Scientist: The binder covers a patch of helix and neighbouring loops on a response regulator from Geminicoccus.

The target sequence is: MPDGAGSHAPSPTPLVLVVEDEFLLAMELEAIILAQGWRVLGPVTSVEEALDLLGTRLPDVAVLDVNLHGVMVTPVAEALARHDIPFVLVSAYQPSRLQGNAVLAGAVNIGKPVGARRLVRGILQVMGQDGPTS

The starting design, a 73-residue minibinder, is: SFLEAVAEIVGGPLTEEELLRFAAELRRRVPPAIIEAFLEYREMARRGERLTIYERFVYEGFRKYVRELLRAQ

This is the structural model for those sequences.
């Protein structure tokens, strides 16, 4: 029976891509995600690395910093959109920088500093998985 | 050692006392488990072993963090 023999219950555990160039923040994001029993793809720090990963494995959802070493995350967000993969942003407040960037302008932004509850809720919202009472 | 690893990352002319203080600051900011993982993956890289995506992120990410923290101080 399922107790112990198969190691764990079957479940659709989200695979969450993390694209973040700030080391401790990326580690914190990973810790929050793992604490939910979810899985992490990455973390990766650049557009190039993220696109390379997307060429080999597709996540269920992504957490993206907007600015990666001065480079906008836009190509990653566009790739995710082409695969119909939802994402949230974790970025400092800069709404004027996102005007005219269609793929980023309407995205859910958790903000910085990152709160665990806000991150988890944001991820669930973009996947269409609100809490039981929604 | 961790001090040797930090000295290597910094690459600059810190005195031994300055290096010790900086290493202590790193220990206050970075969880011990991450430091231990970094040291393990550093040794793997020095042996020429191929790092996984996560191992490379920790190894490269910690080194970058150290350099950024030094510049900020």
């Amino acid at each position: 029976m399922p107790d112990g023999a198969g190691s764990h219950a079957p479940s659709p555990t989200p695979l969450v891509l993390v694209v973040e160039d700030e080391f401790l923040l990326a580690m914190e994001l990973e810790a929050i995600i793992l604490a939910q029993g979810w899985r992490v793809l990455g973390p990766v720090t650049s557009v190039e690395e993220a696109l390379d990963l997307l060429g080999t494995r597709l996540p269920d959802v992504a957490v993206l910093d907007v600015n990666l070493h001065g480079v906008m995350v836009t190509p990653v967000a566009e790739a995710l959109a082409r695969h119909d993969i939802p994402f949230v942003l974790v970025s400092a407040y800069q709404p004027s920088r996102l005007q005219g960037n269609a793929v980023l302008a309407g995205a859910v932004n958790i903000g910085k500093p990152v709160g665990a509850r806000r991150l988890v809720r944001g991820i669930l919202q973009v996947m269409g998985q609100d809490g039981p009472t929604s | 050692s961790f001090l040797e690893a930090v000295a290597e990352i910094v690459g600059g002319p810190l005195t031994e006392e300055e290096l010790l203080r900086f290493a202590a600051e790193l220990r206050r900011r970075v969880p011990p488990a991450i430091i231990e993982a970094f040291l393990e993956y550093r040794e793997m890289a020095r042996r020429g072993e191929r790092l996984t995506i996560y191992e490379r992120f920790v190894y490269e990410g910690f080194r970058k963090y150290v350099r950024e923290l030094l510049r900020a101080q």

Colleague: Every structure and binding outcome here is a prediction, with no experimental measurement behind it.

Scientist: The first design swaps binder Ile34 to Ser, Tyr41 to Val and Arg50 to Pro. Only Ile34, in helix 3, steadily touches the target, at Phe23 and Met27. Does affinity improve?

Colleague: Yes, predicted affinity improves, and all three swaps carry forward. Ser34 only grazes target Met27 and the other two make no steady contact, so the contacts don't explain the gain.

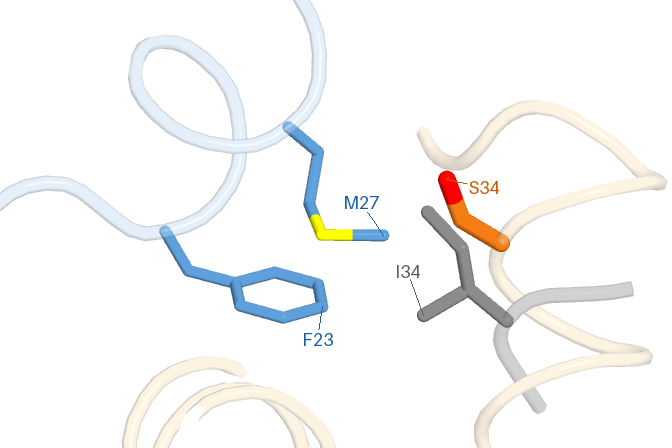
Binder Ile34 to Ser beside target Phe23 and Met27, with the old side chain gray, the new one orange and target residues blue. Here and below, any dashes link polar atoms that lie close in one sampled model; the text goes by what most predictions agree on, which may be fewer bonds.

Scientist: In binder helix 4, Phe57 lies against target Phe23, Ala26, Met27, Pro43 and Thr45, Phe62 meets target Phe23, and Lys64 hydrogen-bonds to target His69. Does combining Phe57 to Tyr, Phe62 to Trp and Lys64 to Ser gain or lose affinity?

Colleague: It loses a great deal of predicted affinity, and no reliable binding arrangement emerges. Larger rings may crowd the interface, but no single swap can be blamed.

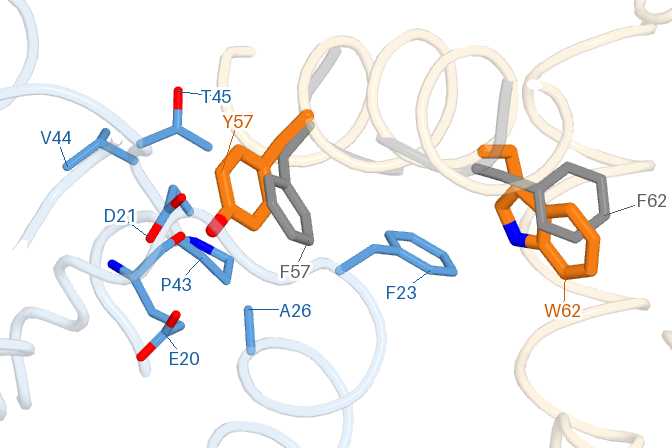
Binder Phe57 to Tyr and Phe62 to Trp, overlaid on the earlier design's pose near target Phe23, Ala26 and Pro43.

Scientist: Binder Ser34 just brushes target Met27. What's the binding outcome of Ser34 to Thr?

Colleague: A predicted improvement, making this the best design so far. Thr34 rests against target Phe23 and Met27, its extra methyl group probably supplying nonpolar contact with little added bulk.

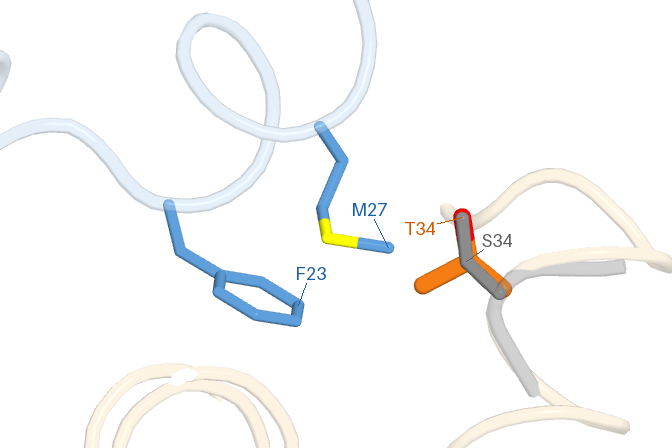
Binder Ser34 to Thr beside target Phe23 and Met27.

Scientist: Binder Phe62 leans on target Phe23. Is Phe62 to Ile likely to hurt the interaction?

Colleague: Yes, it is predicted to hurt badly, leaving the binder's placement uncertain. Isoleucine is also hydrophobic, so the flat ring's shape may be what matters.

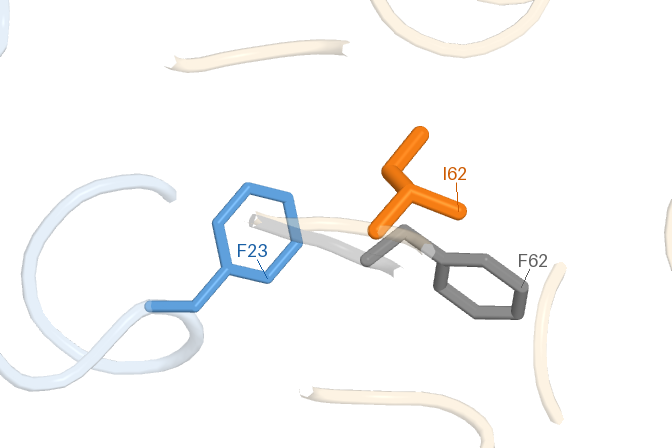
Binder Phe62 to Ile beside target Phe23.

Scientist: Tyr54, in binder helix 4, touches target Met27 and Glu30. True or false: with Tyr54 to Arg, binding is weaker than in the best design so far.

Colleague: False; modelled binding is tighter, and the swap stays. Arg54 gives up target Met27 but forms a salt bridge with Glu30, whose negative charge probably favors a positive partner.

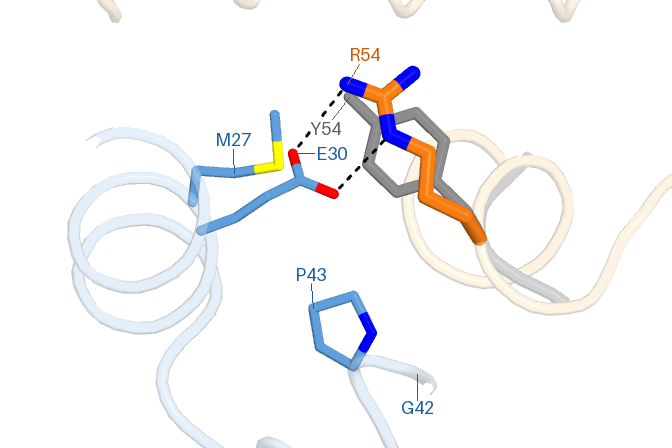
Binder Tyr54 to Arg beside target Met27 and Glu30.

Scientist: Binder Thr34 contacts target Phe23 and Met27. Does Thr34 to Lys improve affinity?

Colleague: No, computed affinity drops sharply. Lys34 keeps target Met27 but loses Phe23. A long, charged side chain seems poorly suited to this greasy spot.

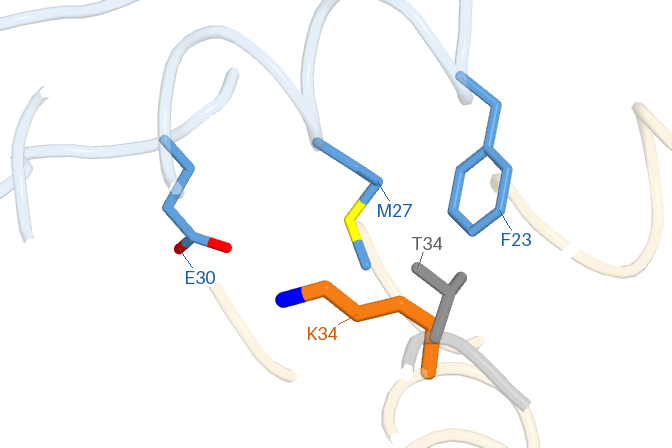
Binder Thr34 to Lys near target Phe23, Met27 and Glu30.

Scientist: Gly61, in binder helix 4, hardly reaches target Phe23. Does Gly61 to Leu gain or lose affinity?

Colleague: It loses heavily in the prediction, with no dependable placement on the target. Glycine has no side chain, which may let the helix approach more closely than leucine allows.

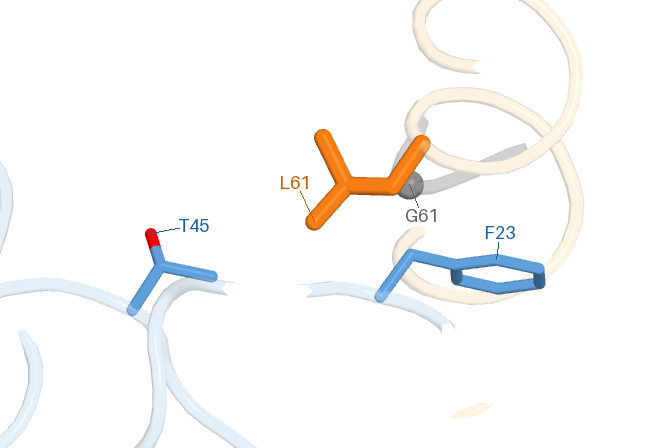
Binder Gly61 to Leu near target Phe23 and Thr45.

Scientist: Back at binder Thr34, against target Phe23 and Met27, what's the outcome of Thr34 to Met?

Colleague: A large reduction in predicted binding. Met34 touches only target Met27, as lysine does. Since methionine is uncharged, length or shape is the likelier shared problem.

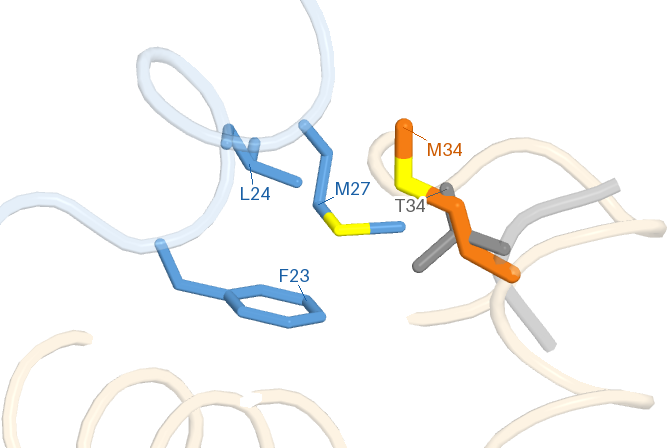
Binder Thr34 to Met near target Phe23, Leu24 and Met27.

Scientist: Binder Arg54 forms a salt bridge with target Glu30. Is Arg54 to Lys likely to hurt?

Colleague: Yes, binding is expected to weaken. Lys54 keeps both the contact and the salt bridge, so the contacts don't explain it. Arginine's broader charged group may pair better with the carboxylate.

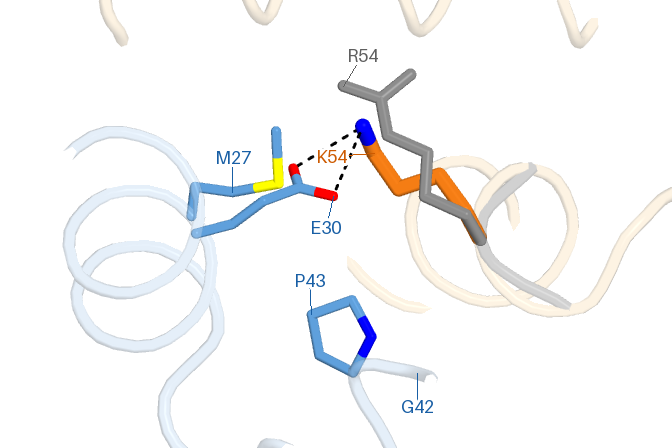
Binder Arg54 to Lys beside target Met27 and Glu30.

Scientist: Next come binder Thr34 to Ala, Phe57 to Tyr and Lys64 to Glu. The first two old residues share target Phe23 and Met27, while the lysine hydrogen-bonds to target His69. True or false: this design binds less tightly.

Colleague: True, it is predicted to bind far less tightly. Ala34 loses target Phe23, Glu64 has no steady contact, and Tyr57 keeps the same neighbours. Either loss could matter, as could the added hydroxyl; their effects can't be separated.

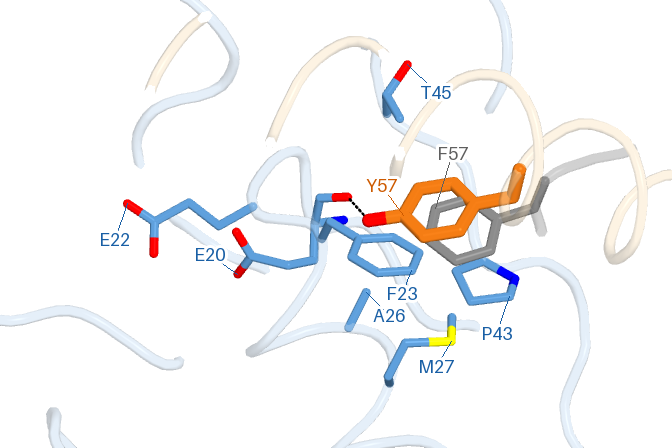
Binder Phe57 to Tyr among target Phe23, Ala26, Met27, Pro43 and Thr45.

Scientist: Arg29, in binder helix 2, skims target Leu24. Does Arg29 to Val improve affinity?

Colleague: No, predicted affinity is about steady, so Arg29 stays. Valine skims the same residue, suggesting this position is too peripheral to matter much.

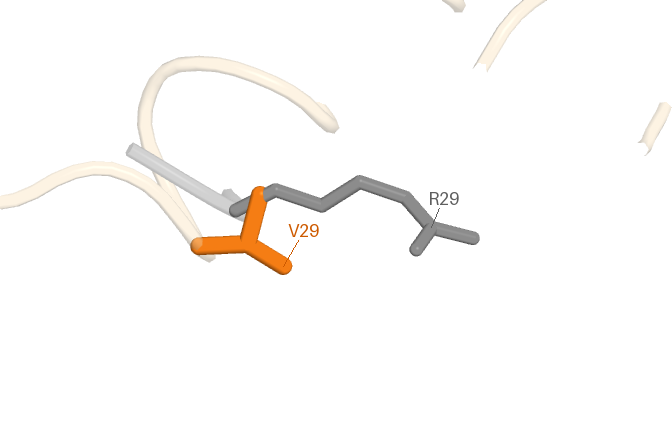
Binder Arg29 to Val, with no target residue close enough to be drawn.

Scientist: Ile53, in binder helix 4, sits against target Gly42 and Leu53. Does Ile53 to Val gain or lose affinity?

Colleague: Neither; computed affinity is essentially unchanged, and Ile53 remains. The shorter valine keeps target Leu53 but loses Gly42, so that contact probably contributes little.

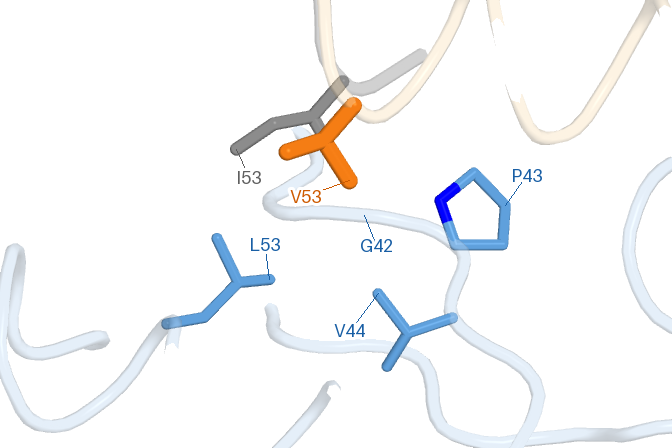
Binder Ile53 to Val near target Gly42 and Leu53.

Scientist: What's the outcome of binder Phe62 to Glu, replacing a ring that meets target Phe23?

Colleague: A steep reduction in predicted binding, with no trustworthy arrangement of the complex. A carboxylate is costly to strip of water and probably makes a poor substitute for contact between two rings.

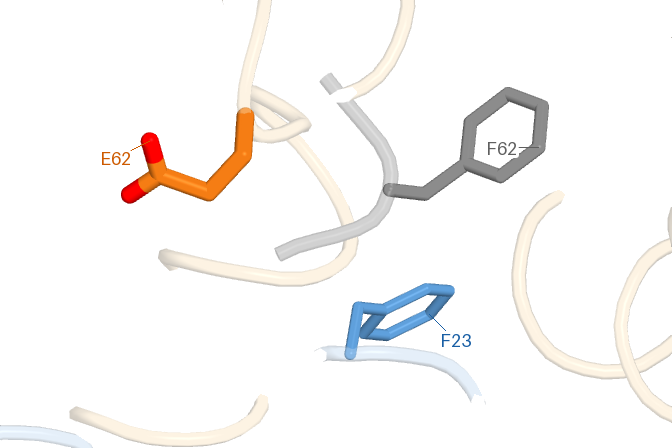
Binder Phe62 to Glu, overlaid on the earlier design's pose beside target Phe23.

Scientist: Binder Phe57 spans the target's helix at Phe23, Ala26 and Met27 and its loop at Pro43 and Thr45. Is Phe57 to Leu likely to hurt?

Colleague: Yes, the predicted damage is large. Leu57 reaches only target Met27 and Pro43. Elsewhere, binder Thr34 loses target Met27, and binder Lys64 loses its hydrogen bond to target His69. Leucine may underfill the site and let the binder shift.

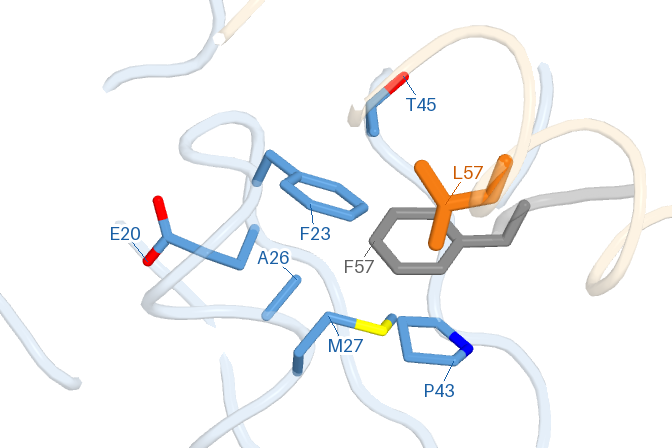
Binder Phe57 to Leu among target Phe23, Ala26, Met27, Pro43 and Thr45.

Scientist: In binder helix 4, Val58 touches target Met27, while Gly61 grazes target Phe23 and Phe62 rests on it. True or false: combining Val58 to Asn, Gly61 to Ala and Phe62 to Ile weakens binding.

Colleague: True, modelled binding is much weaker, and the binder's position is unresolved. Phe62 to Ile is very damaging alone and could account for this, so the other swaps can't be judged.

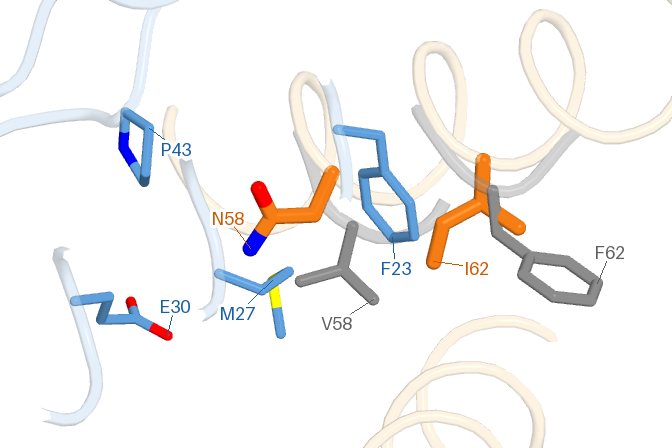
Binder Val58 to Asn and Phe62 to Ile, overlaid on the earlier design's pose near target Phe23 and Met27.

Scientist: Given binder Gly61's faint contact with target Phe23, does Gly61 to Met improve affinity?

Colleague: No, predicted affinity drops, though less than with leucine. Met61 gains contact with target Phe23 and Thr45, so contacts alone don't explain the drop. Its bulk may strain the fit, with its flexibility softening the cost.

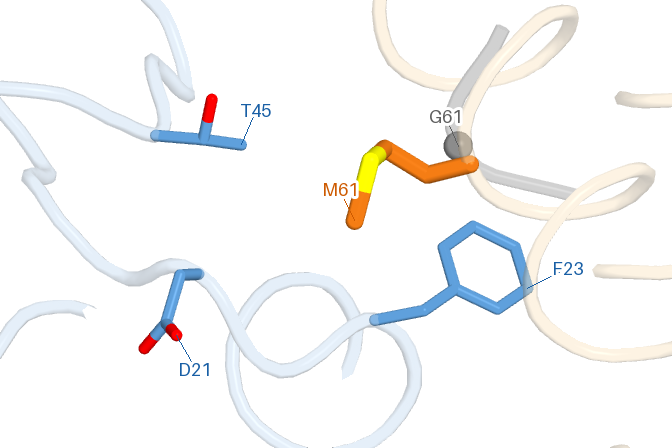
Binder Gly61 to Met near target Asp21, Phe23 and Thr45.

Scientist: What's the outcome of binder Phe57 to Arg, replacing the ring that bridges the target's helix and loop?

Colleague: A large reduction in expected binding. Arg57 merely brushes target Phe23 and Pro43. Binder Ile53 also loses target Leu53, and binder Lys64 its hydrogen bond to target His69. A charge probably can't settle into this mostly nonpolar site.

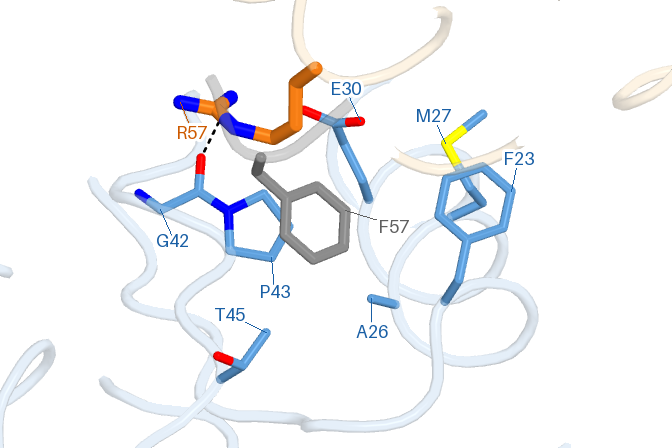
Binder Phe57 to Arg near target Phe23, Met27 and Pro43.

Scientist: Which design comes out best overall?

Colleague: The one carrying Ile34 to Thr, Tyr41 to Val, Arg50 to Pro and Tyr54 to Arg. It is predicted to bind far better than the start, with a confidently modelled interface.

Its sequence is: SFLEAVAEIVGGPLTEEELLRFAAELRRRVPPATIEAFLEVREMARRGEPLTIRERFVYEGFRKYVRELLRAQ

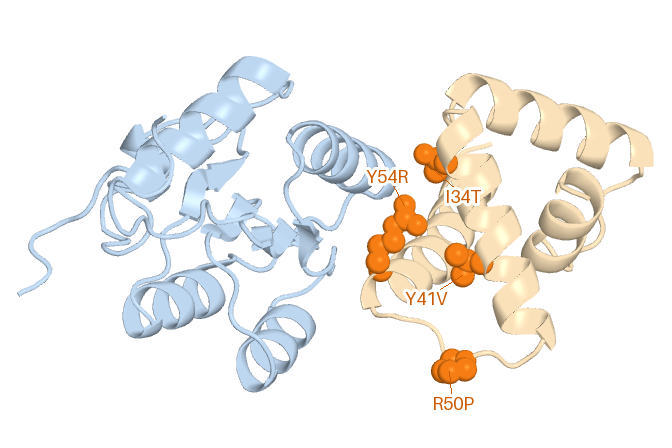
The whole final complex, with the target pale blue, the binder pale orange and side chains that differ from the start as orange spheres.

Scientist: So what does this target want from a binder?

Colleague: The predictions favor a close, largely nonpolar fit around target Phe23 and Met27. On the binder, that means phenylalanine at 57 to span helix and loop, another at 62 against target Phe23, compact threonine at 34 and glycine at 61. Binder Val30, Val58 and Tyr65 add further contacts, though none is swapped alone.

Among polar contacts, they favor arginine over lysine or tyrosine at binder 54, facing target Glu30. Binder Lys64 hydrogen-bonds to target His69, but its separate worth is unknown. Binder positions 29 and 53 tolerate valine. The predictions argue against long side chains at 34, bulk at 61, and trading either phenylalanine for an aliphatic or charged residue.